Mutating a nanobody against an HPF/RaiA family protein

The target is an HPF/RaiA family ribosome-associated protein from Verrucomicrobiaceae, possibly a single domain of it. Its site is a mostly helical surface that mixes charged side chains with leucines and valines. The binder is a 122-residue nanobody, numbered sequentially along its chain.

Target sequence: MKTTINCTKHLDSEHTSVWETTRELIERKHEHLRHLHPDLNKAELHLRAFSRQSEVHLLVHDSRHRLIEAHASASNLDKSISLAFKRAEVQLAKPKHLQNR

Starting nanobody: QVQLVESGGGLVQAGGSLRLSCAASGSIFGGDIIGWYRQAPGKQRELVAVIAGDTNRSYADSVEGRSTISSDNAKNTVYLQLSSLKPEDTAVYYCNADRGDRDNSYDYEEYWGQGTQVTVSS

Co-folded model of the target and the binder:
């Protein structure tokens, strides 16, 4: 898959100081999603983290033009990221009528 | 290293119920995101249920209303209760643990079990 994930972030100084490590986590979660769902074509991630609050919004498009949105919030940004990706993945399950083909 | 072992699969008639278990050899469930996947023959593996913490649960449309994911952290075990089973639920079911709380190293990995077969006869 050639598409990278586009990140928009609004982070306090603490979270900004470790951004490279956070970006590496995001890329690993994105690679996992692409491996299991190779028909995805783009993803967008919005991050907000200040003090002990974090919010993550993930938007994923598949080749059938389905938009999948997932939200997560937690005191730990990494947990919010991981949960948002899992919530998006659970929504990517094929509809029942397509599973019989 | 963490090992996940699924159990509770088997052959069941349509309309029946099964409770799948995912037991961990290490202490991973308190902070981790646990998923149940399934893979039917010739199909892609799909995530069907997720639990994070005591109350944070999500389900795929295909099993919503017919499944419950739960945990017993004292036993390092996560359960997937399936009811009103249908032949299309026939699959190998896999447990997955994904660390949502890195400590922190970017070598933070997913863990997968070997799977348990669920077969639903009509």
């Amino acid at each position: 898959m050639k598409t990278t994930i586009n990140c928009t972030k609004h982070l306090d100084s603490e979270h900004t100081s470790v951004w490279e490590t956070t970006r590496e986590l995001i890329e690993r979660k994105h690679e996992h999603l692409r491996h299991l769902h190779p028909d995805l074509n783009k993803a967008e991630l919005h991050l907000r983290a200040f003090s002990r609050q974090s919010e993550v919004h993930l938007l994923v498009h598949d080749s059938r033009h389905r938009l999948i949105e997932a939200h997560a919030s937690a005191s730990n940004l990494d947990k919010s990221i991981s949960l948002a990706f899992k919530r998006a993945e659970v929504q990517l399950a094929k509809p029942k009528h397509l599973q019989n083909r | 290293q963490v090992q996940l072992v699924e159990s509770g699969g088997g052959l069941v008639q349509a309309g029946g119920s099964l409770r799948l278990s995912c037991a961990a050899s290490g202490s991973i469930f308190g902070g981790d995101i646990i998923g149940w996947y399934r893979q039917a023959p010739g199909k892609q593996r799909e995530l069907v249920a997720v639990i994070a913490g005591d109350t944070n649960r999500s389900y795929a449309d295909s099993v919503e209303g017919r499944s419950t994911i739960s945990s017993d952290n004292a036993k390092n075990t996560v359960y997937l209760q399936l009811s009103s089973l249908k032949p299309e639920d026939t699959a190998v079911y896999y447990c997955n643990a994904d660390r949502g709380d890195r400590d922190n190293s970017y070598d933070y990995e997913e863990y997968w079990g070997q799977g348990t077969q669920v077969t639903v006869s009509s």

At the start, binder Ile33, Leu47, Val50 and Ala52 together cover target Ser82, Leu83, Lys86, Glu89 and Val90. Binder Tyr37 hydrogen-bonds to target His32 and Glu89, Asn56 to Arg87, and Asn96 to Lys86, while binder Asp98 forms salt bridges with Lys29 and Lys86.

All structures and changes in binding here come from computational prediction, with nothing measured in the lab. Each candidate is made from the current lead, initially the starting nanobody, and its mutations are kept only if it is predicted to do better. Mutated residues always belong to the binder.

With Asp98 to Leu, Gly100 to Pro and Glu109 to Asp, all in CDR3, the binder is predicted to hold the target far less firmly. No reliable complex emerges. Leucine cannot make the salt bridges of Asp98 to target Lys29 and Lys86, a plausible cost, though proline also constrains the loop where Gly100 lay near target Asn76 and Lys79. Glu109 had no consistent contact.

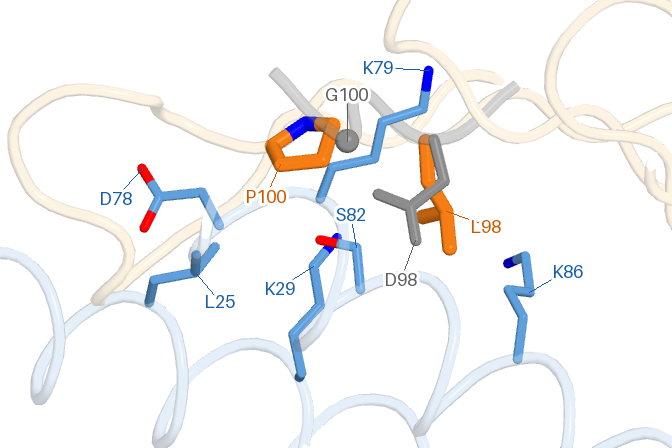
Asp98 to Leu and Gly100 to Pro, overlaid on the earlier pose near target Lys29, Lys79 and Lys86, with old side chains gray, new ones orange and target residues blue. In every panel, a dashed line is a polar contact in that particular model; some don't hold up in repeat predictions, and the text doesn't count them.

Binding-wise, the Ser58 to Gly candidate is predicted to be impaired. This CDR2 serine only grazes target Arg87 and Val90, yet without it the nanobody's placement becomes uncertain. Such light contacts do not explain the result.

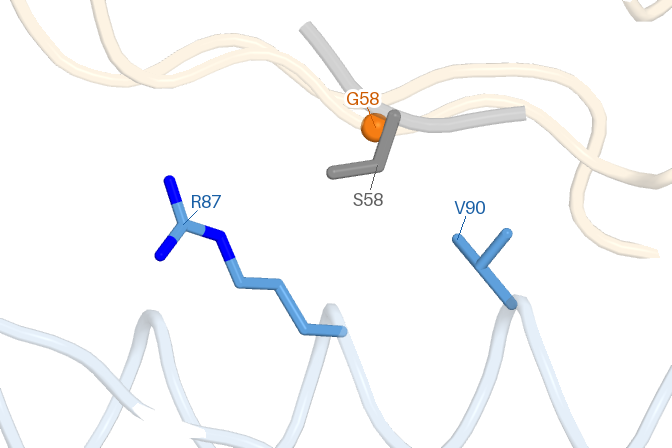
Ser58 to Gly, with target Arg87 and Val90.

The Arg57 to Thr candidate, also altered in CDR2, is predicted to be the stronger binder and becomes the current lead. Neither side chain keeps a contact with the target, so the effect is presumably indirect. Elsewhere, binder Tyr106 now rests against target Val18. Shedding a positive charge might suit this lysine- and arginine-rich site, but no contact shows that.

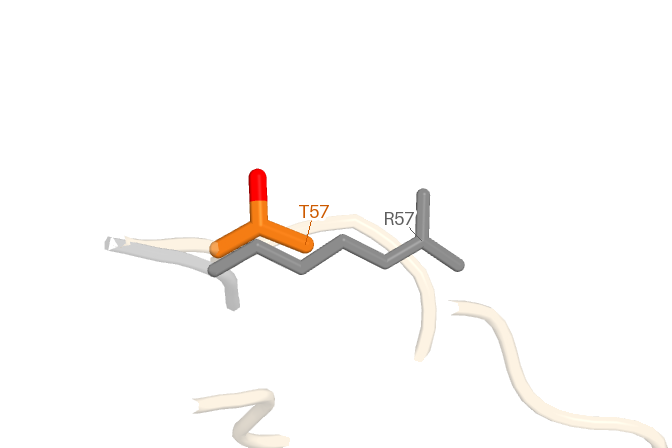
Arg57 to Thr, with no target residue near enough to draw.

Relative to the current lead, Gly31 to Asp, Val50 to Phe and Asn56 to Leu seem to disfavor complex formation in the model. Phe50 extends the valine's contact with target Lys86 to Leu83, Arg87 and Val90, and Leu56 lies against Leu83 and Arg87. However, hydrogen bonds disappear from binder position 56 to Arg87 and from the position 31 backbone to Lys79. Binder Ile33 also leaves Lys79, and Ala52 leaves Leu83. The added nonpolar bulk apparently fails to repay these losses.

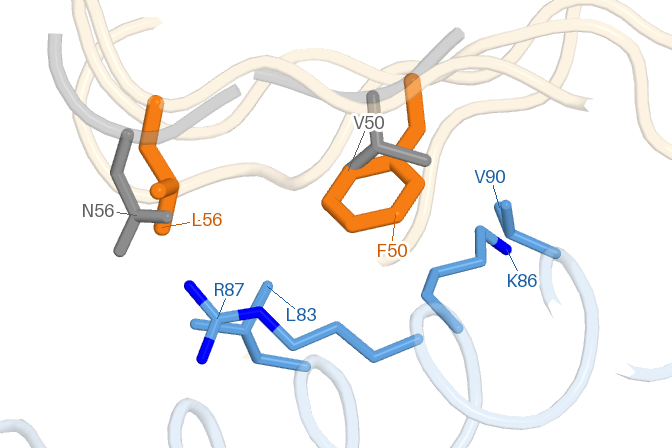
Val50 to Phe and Asn56 to Leu, with target Leu83, Lys86, Arg87 and Val90.

The candidate with Asn96 to Asp, Arg99 to Glu and Asn104 to Asp loses much of its predicted affinity, and its pose is unresolved. Asn96 had hydrogen-bonded to target Lys86, Arg99 had brushed Lys79, and Asn104 had no regular partner. Acids might look suited to those lysines, but making CDR3 more negative is evidently not enough.

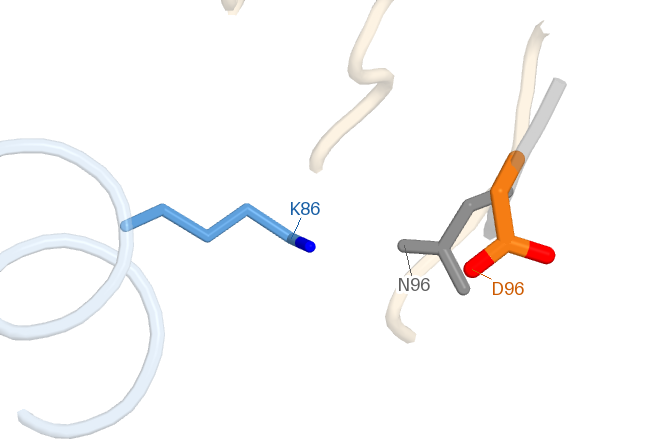
Asn96 to Asp, with target Lys86.

With Asp32 to Ser, Ile33 to Val and Ser58 to Gly, the binder is expected to hold the target less firmly. It cannot be placed with confidence. Serine gives up the salt bridge from Asp32 to target Lys79, and valine trims a CDR1 side chain that lay across Lys79, Ser82, Leu83 and Lys86. Gly58 was already unfavorable alone, so neither CDR1 mutation can be singled out.

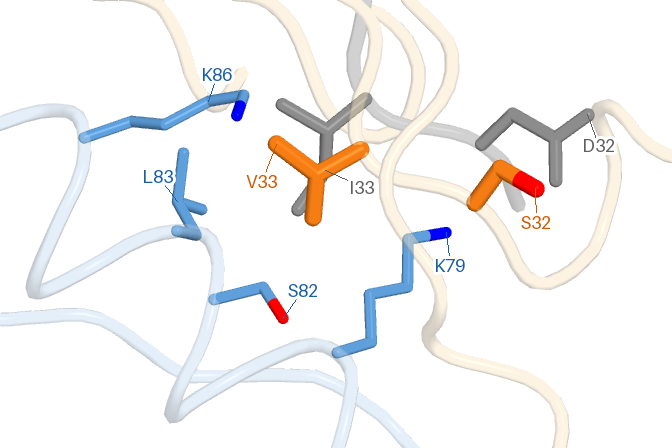
Ile33 to Val and Asp32 to Ser, with target Lys79, Ser82, Leu83 and Lys86.

In predicted binding, the Ser58 to Trp candidate is severely impaired, with no dependable pose. The serine sat at the edge of target Arg87, where a large indole may not fit. Crowding would not account for the earlier glycine result, however, so the reason for this position's sensitivity stays open.

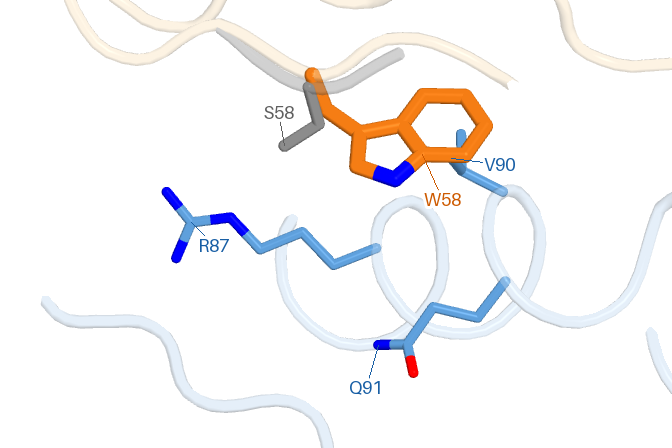
Ser58 to Trp, overlaid on the earlier pose near target Arg87, Val90 and Gln91.

Built from the current lead, the candidate with Gly31 to Ser, Val50 to Asn and Tyr108 to Ile is predicted to be much the weaker binder. No trustworthy arrangement is found. Tyr108 had set its ring against target Leu25 and hydrogen-bonded to Lys29, a bond isoleucine cannot make. Asparagine puts a polar group where Val50 met Lys86, and serine restricts a backbone that bonded to Lys79. Any of these could contribute.

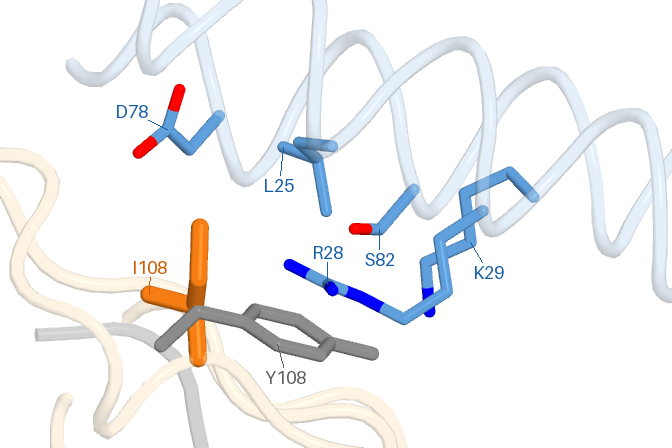
Tyr108 to Ile, with target Leu25, Arg28 and Lys29.

Asn96 to Tyr, Asp101 to Gln and Tyr108 to Glu together appear to disfavor the modelled complex. Tyr96 keeps the hydrogen bond to target Lys86 and leans on it, and binder Tyr37 gains a bond to the same lysine. Glu108 forms a salt bridge with Lys29 but gives up Leu25, while position 101 stays unengaged. The nanobody shifts, losing the bridge from Asp98 to target Lys86 and the contacts of Ile33 with Lys79 and Tyr106 with Val18. One salt bridge thus arrives as another breaks.

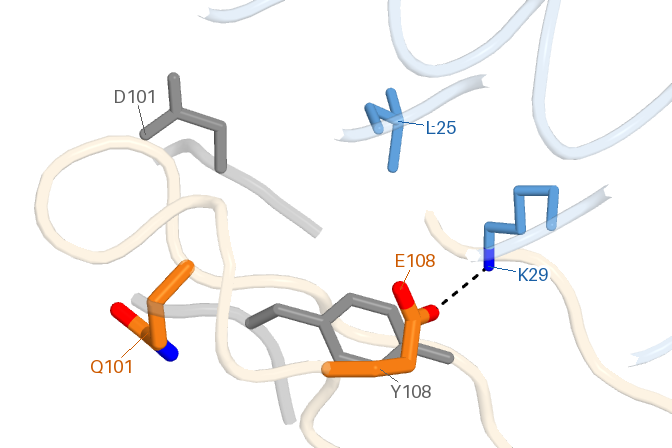
Tyr108 to Glu and Asp101 to Gln, with the old binder overlaid on the new pose near target Leu25 and Lys29.

The candidate with Thr55 to Asp, Asp98 to Glu and Tyr106 to Gly gains predicted affinity, and all three mutations are carried forward. The longer Glu98 still bridges target Lys29 and Lys86. Position 55 remains out of contact, and Gly106 leaves Val18, only skimming Thr21. Binder Gln44 gains a hydrogen bond to the backbone of target Leu36 and Tyr108 reaches Arg28, while the Gly31 bond to Lys79 goes. CDR3 may be settling more comfortably, but no single mutation can take the credit.

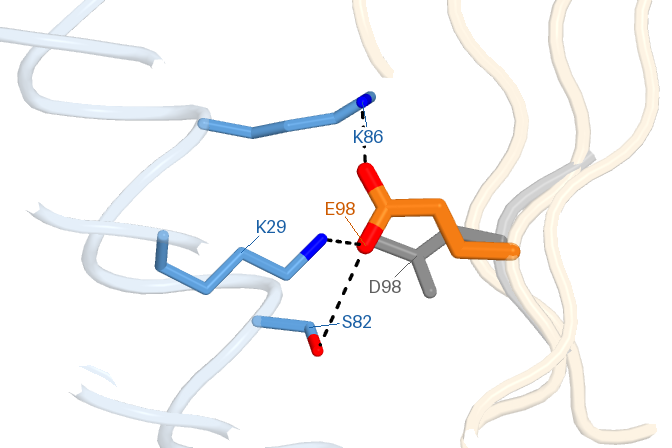
Asp98 to Glu, with target Lys29, Ser82 and Lys86.

With Ile33 to Val, Asp101 to Arg and Asn104 to Phe, the binder is predicted to hold the target more firmly, making this the current lead. Val33 keeps the isoleucine's partners. Where Asp101 just brushed target Asn76, Arg101 forms a salt bridge with Asp78, hydrogen bonds to Thr21 and Thr22, and backbone hydrogen bonds with Asn76 and Asp78. Phe104 lies against target Glu14, His15 and Val18, which the asparagine never engaged. Binder Glu98 settles against Ser82, although the new Gln44 bond and Tyr108's reach to Arg28 lapse. The wider CDR3 footprint is the likeliest explanation.

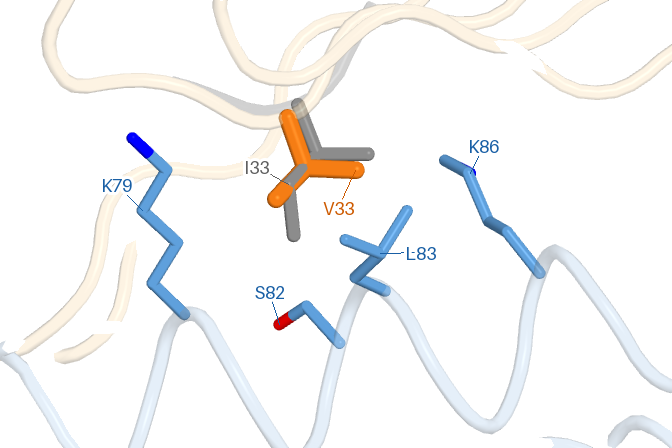
Ile33 to Val, with target Lys79, Ser82, Leu83 and Lys86.

Binding-wise, the candidate with Gly31 to Asp, Ala52 to Ser and Ser58 to Gly is essentially unchanged in the prediction, so the current lead stands. Asp31 finds no partner despite the nearby target Lys79. Ser52 keeps the contact with Leu83, and Gly58 stays just within reach of Val90. Binder Val50 adds a contact with Leu83, and Thr57 a backbone hydrogen bond with Arg87. Gly58 seems tolerable in this setting.

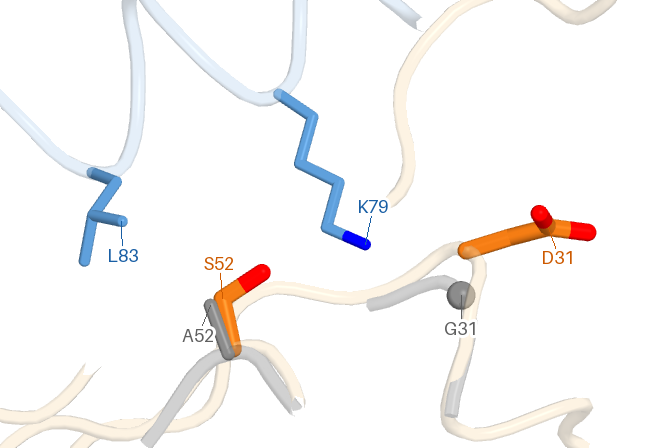
Ala52 to Ser and Gly31 to Asp, with target Lys79 and Leu83.

The candidate with Gly31 to Asp, Arg99 to Thr and Asp103 to Arg is computed to be a weaker binder than the current lead. Position 31 hardly meets target Lys79, and positions 99 and 103 make no lasting contact before or after. Yet binder Glu98 loosens from target Ser82, and Arg101 loses its bond to Thr21. Outward-facing CDR3 residues may help position their neighbors.

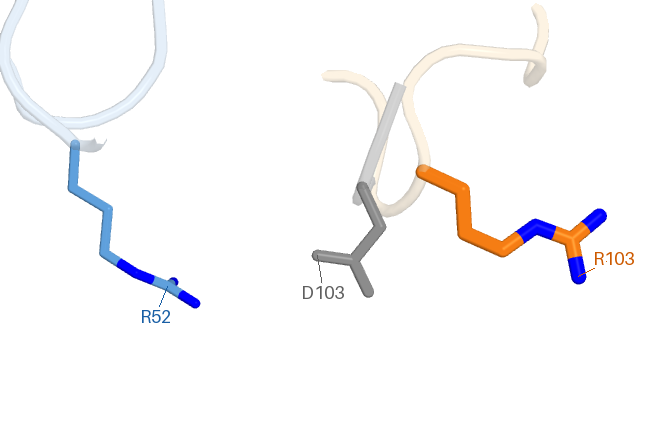
Asp103 to Arg, with target Arg52.

Relative to the current lead, Gly35 to Glu, Gly100 to Arg and Phe104 to Tyr seem to strongly disfavor complex formation, and the prediction settles on no clear pose. Gly35 lay close to target Lys86, and Gly100 to Asn76 and Asp78. The new charges look complementary, but long side chains may lack room there. Tyrosine also adds a hydroxyl to the ring that covered target Glu14, His15 and Val18.

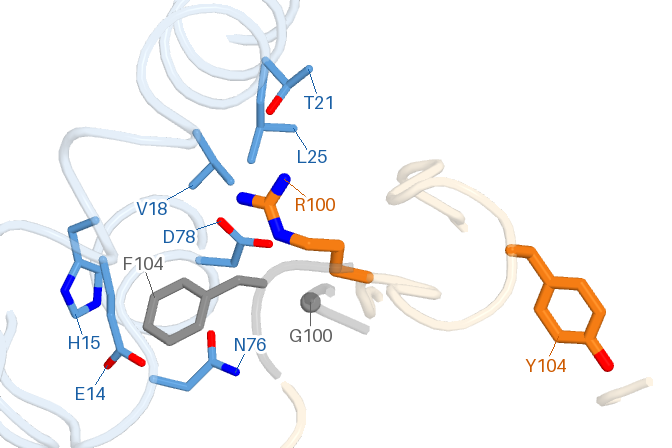
Gly100 to Arg and Phe104 to Tyr, overlaid on the earlier pose near target His15, Val18, Asn76 and Asp78.

The candidate with Ser58 to Gly, Phe104 to Tyr and Tyr108 to Ala roughly keeps its predicted affinity and is not carried forward. Tyr104 leaves target Glu14 but contacts His15, Val18, Asn76, Leu77 and Asp78, hydrogen-bonding to His15 and the Leu77 backbone. Ala108 loses Lys29 and scarcely reaches Leu25, while Gly58 remains peripheral. Binder Gln44 slips off target Leu36, and Glu98 off Ser82. Gains at position 104 may offset losses at 108.

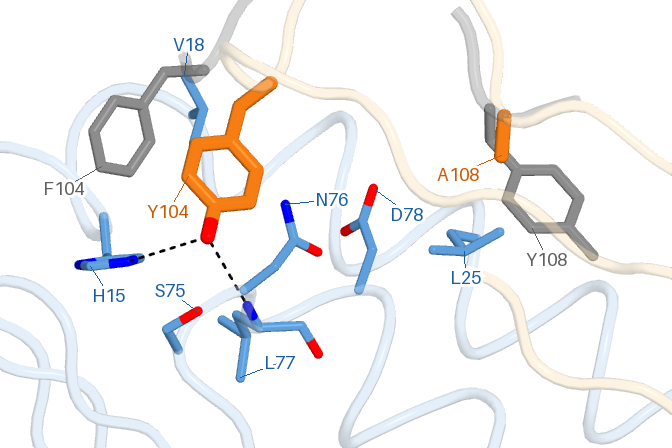
Phe104 to Tyr and Tyr108 to Ala, with target His15, Val18, Leu25, Asn76, Leu77 and Asp78.

With Gly31 to Glu, Arg101 to Gln and Tyr108 to His, the modelled binder holds the target less firmly. Neutral, shorter Gln101 only grazes target Asn76 and Asp78, giving up the arginine's salt bridge and hydrogen bonds, probably the main cost. His108 keeps Leu25 but loses Lys29. Glu31 makes only glancing contacts around Lys79, and binder Tyr37 loses its bond to target Lys86.

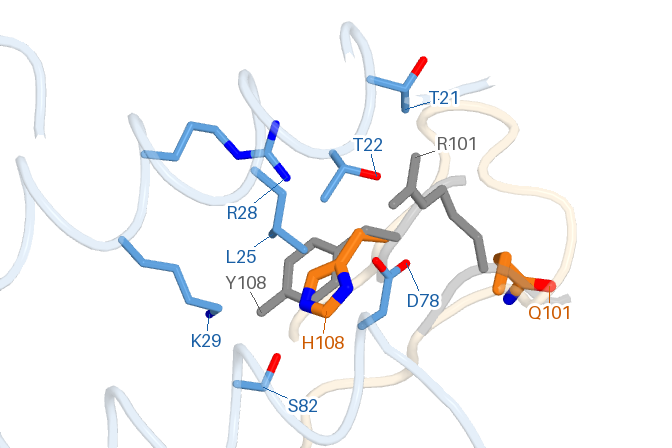
Arg101 to Gln and Tyr108 to His, with target Thr21, Thr22, Leu25, Lys29 and Asp78.

In predicted binding, the candidate with Val50 to Leu, Phe104 to Tyr and Tyr108 to Asp is heavily impaired. Leu50 still meets target Lys86, but Asp108 abandons Leu25 and Lys29 for a salt bridge with Arg28. The pose moves, leaving Tyr104 only faintly touching Val18 and Thr21. Binder Val33 loses target Ser82, and Tyr37 loses Glu89. Both candidates with an acid at 108 shift, suggesting that the charge may draw the nanobody out of position.

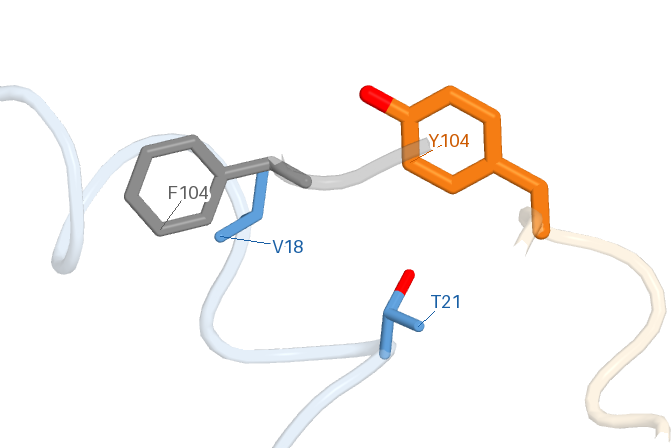
Phe104 to Tyr, with the old binder overlaid on the new pose near target Val18 and Thr21.

The best design overall carries Ile33 to Val, Thr55 to Asp, Arg57 to Thr, Asp98 to Glu, Asp101 to Arg, Asn104 to Phe and Tyr106 to Gly. It is predicted to bind far better than the start, with a confidently modelled interface.

Final nanobody: QVQLVESGGGLVQAGGSLRLSCAASGSIFGGDVIGWYRQAPGKQRELVAVIAGDDNTSYADSVEGRSTISSDNAKNTVYLQLSSLKPEDTAVYYCNAERGRRDFSGDYEEYWGQGTQVTVSS

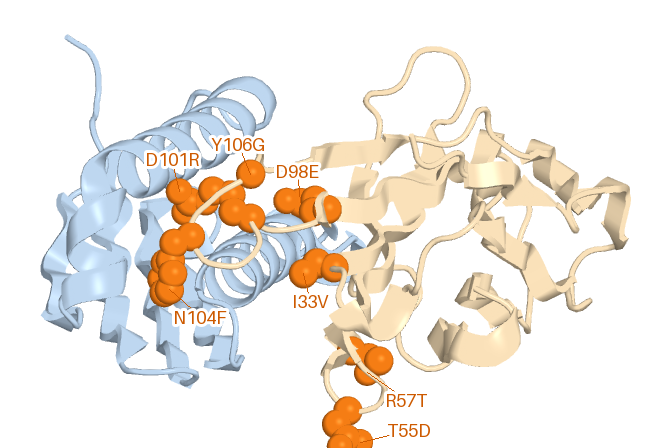
The whole final complex, with the target pale blue, the binder pale orange and side chains that differ from the start as orange spheres.

The predictions favor compact nonpolar side chains at binder positions 33, 47, 50 and 52, covering the target helix around Leu83, Lys86 and Val90. Around them they favor hydrogen-bonding groups: binder Tyr37 for target Lys86 and Glu89, Asn56 for Arg87, and Asn96 for Lys86.

In CDR3, they favor an acid at 98 between target Lys29 and Lys86, arginine at 101 for Asp78, Thr21 and Thr22, and an aromatic ring at 104 over His15 and Val18. Tyrosine at 108 suits both Leu25 and Lys29, although one combination tolerates alanine. Away from the contacts, threonine is preferred to arginine at 57.

The predictions argue against tryptophan at 58 and, less surely because these mutations came in groups, against acids at 108, larger or polar residues at 50, and replacing the glycines at 35 and 100. Added charge looks useful only when it reaches a partner without displacing the rest of the interface.